Target, an NAD-binding protein from Planctomycetota: MGDPERPRPIRDSVRFLGSFVRRPARIGAVMPSSRFLADLLVGDLETLGDGDVVVEYGPGTGPMTRVIADRLPEGAEYLGIEIDDKFVNLLRNRFPRFRFVQGSAADVSEWLERFELGDAKRIISGIPFASLPAEVQTGIADGTKDALAADGEFRTFQYAHAYPLATARRFRSTMDVRFAHFERLGPVYRNVPPAYVLVYRH

Starting binder, a nanobody (VHH) of 116 residues: EVQLVESGGGLVQAGGSLRLFCAASGFTVSDDILAWLRQAPGKRREWVALILPGDRTFYADSVKDRFTISRDNAKNTVSLQMNSLKPEDTAIYFCARLIFLLDFLWGQGTQVTVSS

The two are predicted to dock like this:
Amino acid sequence: MGDPERPRPIRDSVRFLGSFVRRPARIGAVMPSSRFLADLLVGDLETLGDGDVVVEYGPGTGPMTRVIADRLPEGAEYLGIEIDDKFVNLLRNRFPRFRFVQGSAADVSEWLERFELGDAKRIISGIPFASLPAEVQTGIADGTKDALAADGEFRTFQYAHAYPLATARRFRSTMDVRFAHFERLGPVYRNVPPAYVLVYRH
Amino acid sequence: EVQLVESGGGLVQAGGSLRLFCAASGFTVSDDILAWLRQAPGKRREWVALILPGDRTFYADSVKDRFTISRDNAKNTVSLQMNSLKPEDTAIYFCARLIFLLDFLWGQGTQVTVSS
């Protein structure tokens, strides 16, 4: 592990998500309804205390990051893991009090250790898992299980239209083997397209 | 590298029709959520139409029943058929791909001007 602020080499298993962006100015949230999904996905953070850790996978341009920033108690810690260095630079400018690293969500425990943070009370993911290769999904699921505090929750999403499809079912099966408790929220009908929020706990 | 290149814009009379095209490279349009966005002068960029894998579609209220989004998987393109055009449809139109839960990537855009 190198310098905590230094970019990690991009691994072949996560290259699928990288290099989407040559011009960050051509990326952003444009759906008015997306706030309702972000609100439900982030959930309640007010009960977190000093030293509690919130991790965000795939913040992108920061629409969920904004909701987290609005709700995160002052003494709680944040770590954003984003594979694209241009998004990392944008996020650091937009959220100067938050910590962002360029890296894979599969390495979440290594990042937490490098920053001397404890296990995460919340892990919130905007990564479109249904679109990822199975081995990448498994790597992130394992990393999440290892990094999540005993009383923590992992929160992610699946679009309602994709929910019954094989790739979405594979992801849920991967998670069901690793986590004892599962709750589905929604769908968020006001979002276009509609989406469920999936909550996993030990 | 993911690229989206819009074409087919132009000047059209009110009540007329126009078809926009989007050529995609670096990904397969059949597997992704695609959209058309637009930005009128002095206004925020807004979504217009969205198409899911499996071809279910969604439309903004302002264009419903007048615009049709579709894709051609063999050509790896997305198109927008615009009928009964109104001057308020004048905008730069962008082809877009949903890349994160809440973020779209869009192209350079193509100008549509509807004259009265």

Residues were numbered sequentially along each chain, not by an antibody scheme. The site combined a target loop around Arg26 to Met31, glycine-containing loops near Thr61 and Gly126, a strand bearing Phe157 and Tyr159, and a patch formed by His161 and Val192 to Pro194. The starting binder's CDR3 reached the first three, while CDR2 covered the last. All structures and binding effects were computed from modelled interfaces, not measured. Each design was built on and compared with the best so far, called the reference.

## Design 1

The CDR2 change p.Leu52Tyr lowered predicted affinity, and the starting binder remained the reference. Leucine had rested against target His161 and Pro193. The tyrosine variant could not be placed reliably, so a poor fit of the larger, more polar ring was only a possible explanation.

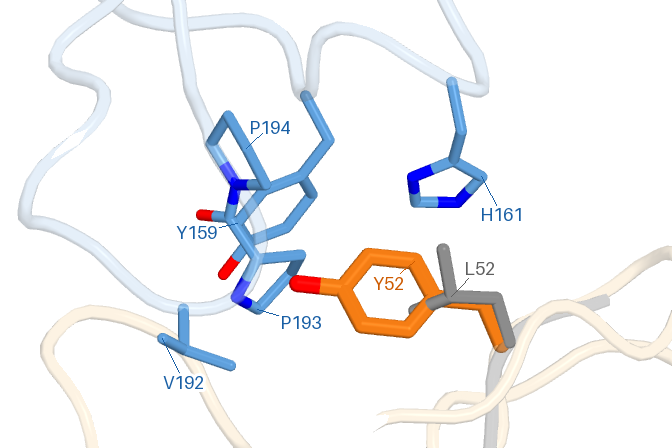
The change p.Leu52Tyr, overlaid on the earlier pose near target His161 and Pro193, with the old side chain gray, the new one orange and target residues blue. In every panel, a dashed line is a polar contact in that particular model; the text counts only contacts that most of the models share.

## Design 2

Combining p.Pro53Thr in CDR2 with p.Ile99Val and p.Leu101Asn in CDR3 gave a poorer predicted binder, which was set aside. Pro53 had only grazed target His161, and Ile99 had touched Ile27. Leu101 had lain among target Leu37, Met64, Phe157 and Tyr159, largely nonpolar surroundings where an amide might lack hydrogen-bond partners. No dependable pose emerged to test that reading.

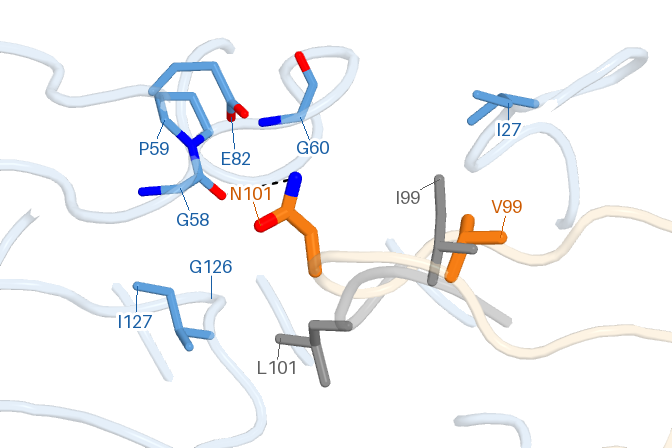
The changes p.Leu101Asn and p.Ile99Val, with target Ile27, Gly126 and Ile127.

## Design 3

Alone, the CDR3 change p.Leu101Val raised predicted affinity and was carried forward. Valine kept contact with target Met64, Gly126 and Phe157 and the backbone hydrogen bond to Tyr159. It gave up packing against Leu37 and Tyr159 and a backbone bond to Gly126, while binder Leu102 picked up target Leu37. The shorter nonpolar side chain may have let the loop settle more comfortably.

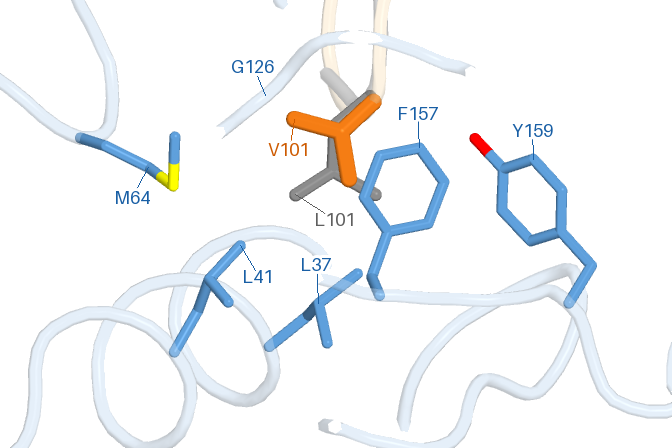
The change p.Leu101Val, with target Leu37, Met64, Gly126, Phe157 and Tyr159.

## Design 4

Predicted affinity was higher with p.Arg56Phe in CDR2 and p.Phe100Ile and p.Leu102Asp in CDR3, and this design became the reference. Phe56 met target His161, whereas arginine had made no lasting contact. Position 100 exchanged target Phe87 for Gly58, Gly126 and Ile127. Asp102 traded several nonpolar contacts for hydrogen bonds to target Ser34 and the backbone of Val30 and Met31, plausibly because a carboxylate suits exposed backbone amides. The individual contributions could not be separated.

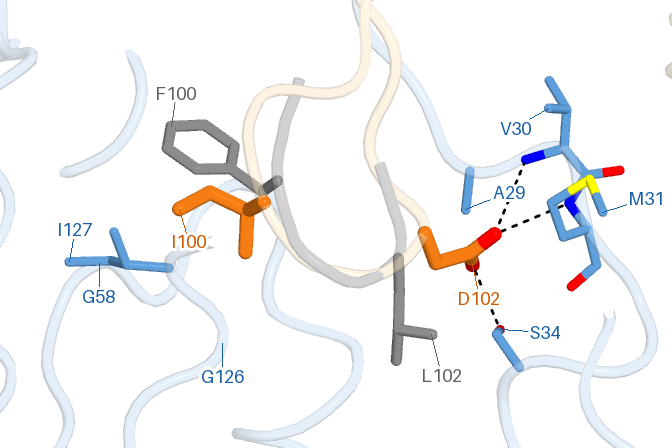
The changes p.Leu102Asp and p.Phe100Ile, with target Val30, Met31, Ser34, Gly58 and Ile127.

## Design 5

Together, p.Leu52Gln in CDR2 and p.Phe104Trp in CDR3 were predicted to be very harmful, and neither was kept. Gln52 merely brushed target His161 and Ala162, where leucine had engaged Tyr159 and Pro193. Trp104 preserved the backbone bond to target Gly28 but lost Val30 and Met31, and binder Phe58 slipped off target Val192 and Pro193. Both nonpolar patches thus appeared to have loosened.

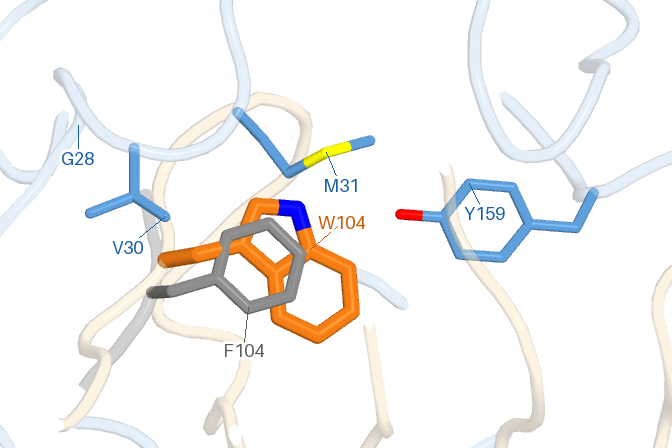
The change p.Phe104Trp, with target Gly28, Val30 and Met31.

## Design 6

The CDR3 changes p.Arg97Leu, p.Phe104Leu and p.Leu105Ile produced a much poorer predicted binder and were discarded. Arg97 had scarcely reached target Phe20, but Phe104 and Leu105 had lain along the target loop from Arg26 to Met31. Losing the ring or moving the branch point may have disturbed that fit, although the modelled pose was too uncertain to tell.

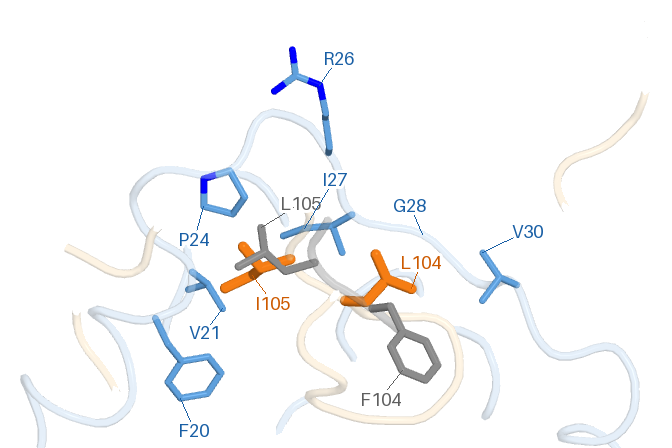
The changes p.Phe104Leu and p.Leu105Ile, overlaid on the earlier pose beside target Arg26, Ile27, Gly28 and Val30.

## Design 7

The pair p.Ile33Val in CDR1 and p.Asp103Leu in CDR3 was predicted to be helpful and entered the reference. Val33 touched target Tyr159, as isoleucine had. Leu103 surrendered hydrogen bonds to target Ala29 and Thr61 and instead lay against Ile27, Gly28, Thr61 and Phe87, while binder Arg97 reached target Phe16. Nonpolar packing seemed able to stand in for the polar bonds.

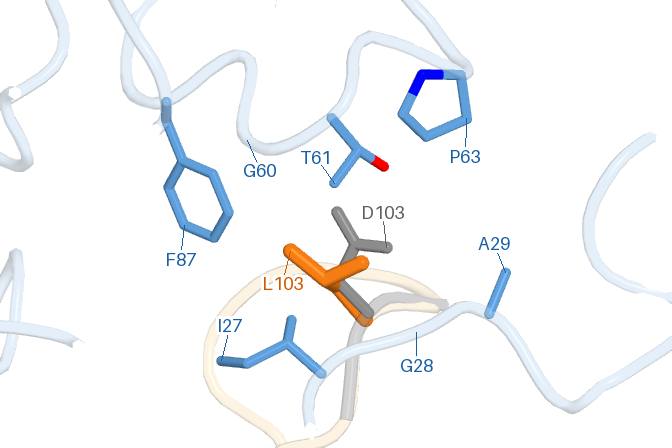
The change p.Asp103Leu, with target Ile27, Ala29, Thr61 and Phe87.

## Design 8

The CDR3 reversion p.Leu103Asp left predicted affinity essentially unchanged, and the reference kept leucine. Aspartate recovered its bonds to target Ala29 and Thr61 at the cost of packing against Ile27, Gly28 and Phe87. The two chemistries therefore looked interchangeable here. This pointed indirectly to Val33 as a source of the preceding gain, though its unaltered contact offered no explanation.

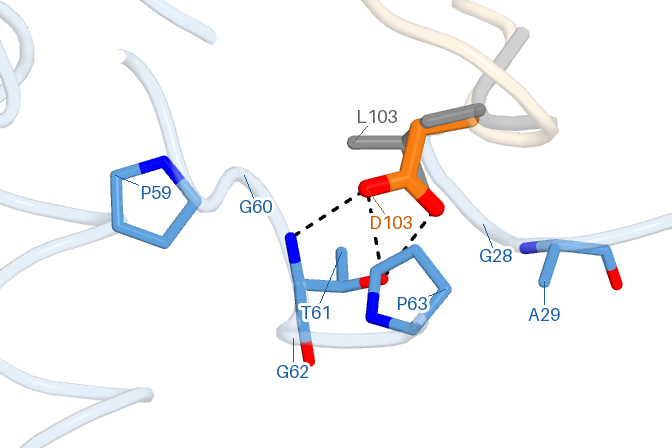
The change p.Leu103Asp, with target Ala29, Thr61 and Pro63.

## Design 9

Predicted affinity fell sharply with p.Leu50Val and p.Phe56Met in CDR2 and p.Phe104Glu in CDR3, so the reference stood. The original residues had contacted target Pro193, His161, and Val30 with Met31, respectively. The variant had no trustworthy pose. A charge beside Val30 and Met31 was a plausible liability, but so was weaker CDR2 packing.

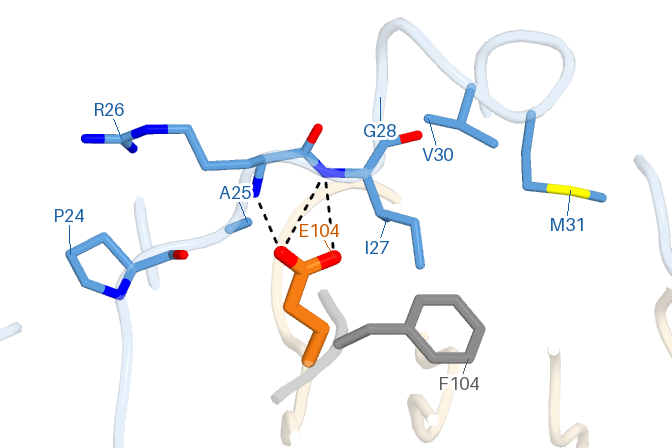
The change p.Phe104Glu, with target Gly28, Val30 and Met31.

## Design 10

A poorer predicted binder resulted from restoring two CDR3 leucines, p.Val101Leu and p.Asp102Leu, and both were dropped. Leu101 exchanged target Met64 for Leu37, and Leu102 touched Ser34 without aspartate's hydrogen bond. Nearby, binder Leu98, Leu103 and Phe104 lost target Pro128, Phe87 and Met31, respectively. The added bulk may have shifted the loop, consistent with the earlier preference for Val101.

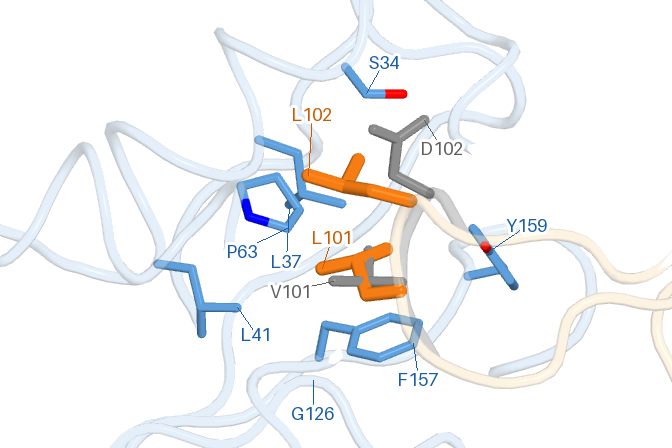
The changes p.Asp102Leu and p.Val101Leu, with target Ser34, Leu37, Pro63 and Phe157.

## Design 11

The set of p.Asp31Ile in CDR1 with p.Leu98Ala and p.Ile100Ala in CDR3 was predicted to be harmless, but did not displace the reference. The alanines lost firm contact with target Pro128, Tyr159 and Ile127. Meanwhile Ile31, replacing a marginal contact, formed a backbone hydrogen bond to target Ser131, and framework Gln108 bonded to target Arg26. Either the lost packing mattered little or these gains offset it.

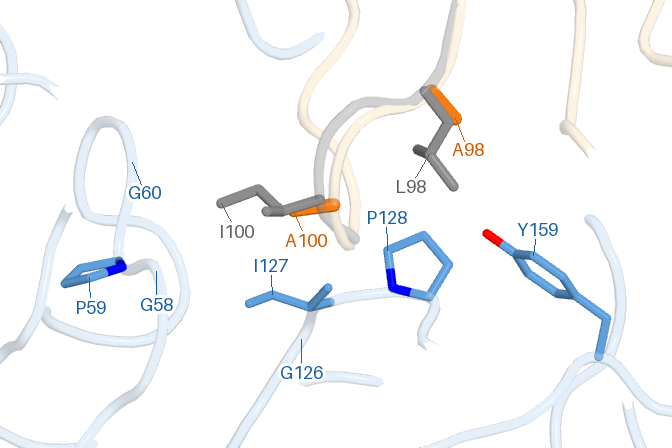
The changes p.Ile100Ala and p.Leu98Ala, with target Ile127, Pro128 and Tyr159.

## Design 12

With p.Phe58Tyr in CDR2 and p.Leu98Met and p.Leu103Gln in CDR3, the design was a better predicted binder and became the reference. Tyr58 retained the ring's contacts with target His161 and Val192 to Pro194 and added a hydrogen bond to His161. Met98 covered target Pro128 and Tyr159, as leucine had. Gln103 left target Ile27 and Phe87, bonded to Pro59 and Thr61, and lay against Gly60 and Pro63. Pairing hydrogen bonds with packing may have helped, but no change was isolated.

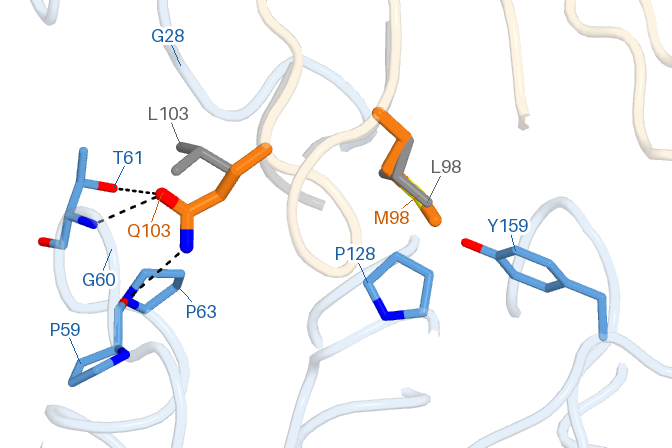
The changes p.Leu103Gln and p.Leu98Met, with target Pro59, Thr61, Pro128 and Tyr159.

## Design 13

Introducing p.Leu50Thr and p.Tyr58Leu in CDR2 and p.Phe104Val in CDR3 was predicted to be strongly harmful, and none was retained. Leu50 had bridged target Met31 and Pro193, Tyr58 had spanned His161 to Pro194, and Phe104 had met Val30. Shrinking all three probably removed too much packing surface, although no reliable pose was available to show it.

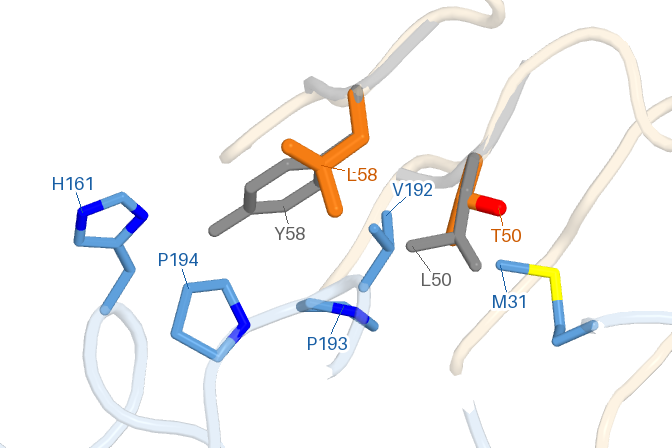
The changes p.Tyr58Leu and p.Leu50Thr, overlaid on the earlier pose near target Met31, His161 and Pro193.

## Design 14

Predicted affinity was much lower after p.Tyr58Asn in CDR2 and p.Asp102Thr in CDR3, leaving the reference in place. Asn58 kept only a glancing contact with target Val192, forfeiting the ring's packing and its bond to His161. Thr102 touched target Ser34 but made none of aspartate's hydrogen bonds. Either loss could have contributed.

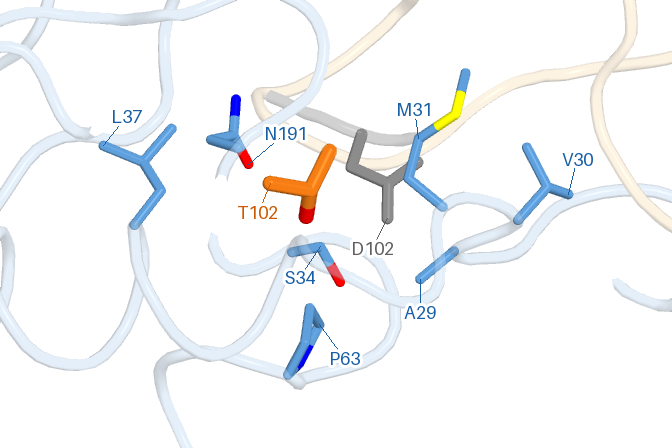
The change p.Asp102Thr, with target Val30, Met31 and Ser34.

## Design 15

The CDR3 changes p.Ile99Val, p.Asp102Asn and p.Phe104Tyr were neutral for predicted affinity and were not adopted. Val99 kept target Ile27 and added Phe20. Asn102 abandoned aspartate's partners for a hydrogen bond to target Asn191, while Tyr104 held Gly28 and Val30 and gained Met31. The aspartate's bonds thus appeared replaceable, at least alongside these new contacts.

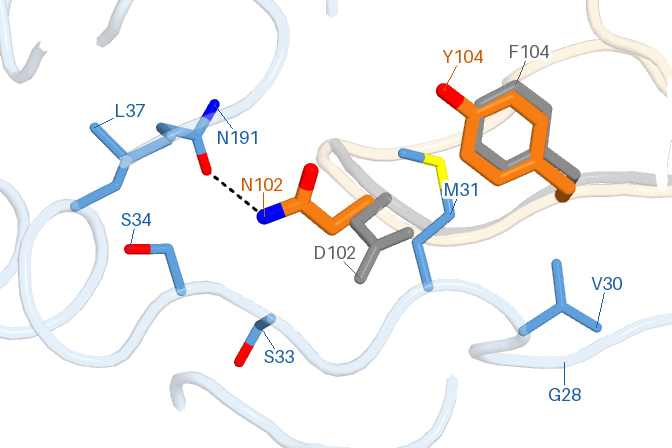
The changes p.Asp102Asn and p.Phe104Tyr, with target Val30, Met31, Ser34 and Asn191.

## Design 16

Joining p.Asp32Ser in CDR1, p.Leu50Arg in CDR2 and p.Phe104Tyr in CDR3 yielded a far poorer predicted binder, which was rejected. Position 32 lost only a faint contact with target Ser131, and Tyr104 matched phenylalanine's contacts. Arg50 bonded to the backbone of target Val192 but lost Met31, and binder Ile100 and Asp102 also shed contacts. Since Tyr104 had been tolerated before, a long, charged side chain in the nonpolar space at position 50 was the likelier, though unproven, cause.

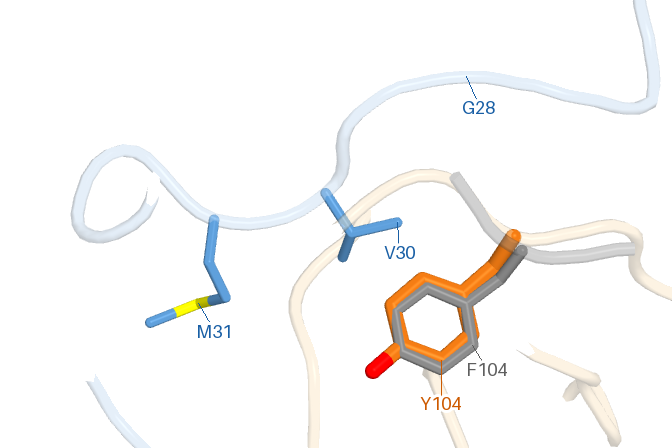
The change p.Phe104Tyr, with target Gly28, Val30 and Met31.

## The resulting binder

Design 12 was the best overall, with a confidently modelled interface and far higher predicted affinity than the starting binder. It carried p.Ile33Val, p.Arg56Phe, p.Phe58Tyr, p.Leu98Met, p.Phe100Ile, p.Leu101Val, p.Leu102Asp and p.Asp103Gln.

Its sequence was: EVQLVESGGGLVQAGGSLRLFCAASGFTVSDDVLAWLRQAPGKRREWVALILPGDFTYYADSVKDRFTISRDNAKNTVSLQMNSLKPEDTAIYFCARMIIVDQFLWGQGTQVTVSS

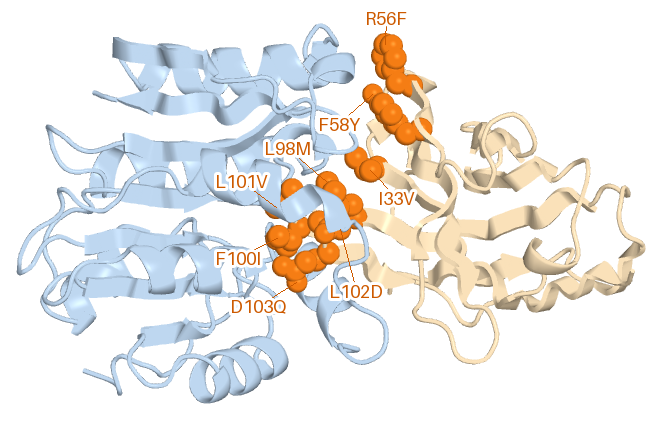
The final complex, with the target pale blue, the binder pale orange and the changed side chains as orange spheres.

In CDR3, the predictions favored a small nonpolar valine at 101, beside target Gly126 and Phe157. They favored a short polar residue at 102, either aspartate facing target Val30, Met31 and Ser34 or, in one combination, asparagine. Position 103, beside target Thr61, accepted aspartate, leucine or glutamine, and positions 98 to 100 tolerated some trimming. Binder residues 104 to 106 lay along the target loop from Arg26 to Val30, held by backbone hydrogen bonds, with phenylalanine or possibly tyrosine preferred at 104.

In CDR2, the predictions favored leucines at 50 and 52 against target Pro193, phenylalanine at 56 against His161, and an aromatic ring at 58 across His161 and Val192 to Pro194. Tyrosine at 52 was disfavored on its own. The other warnings came from combined changes and were less certain: replacing Leu50, placing an amide at 52 or 101, removing the ring at 58, and using tryptophan or a nonaromatic side chain at 104.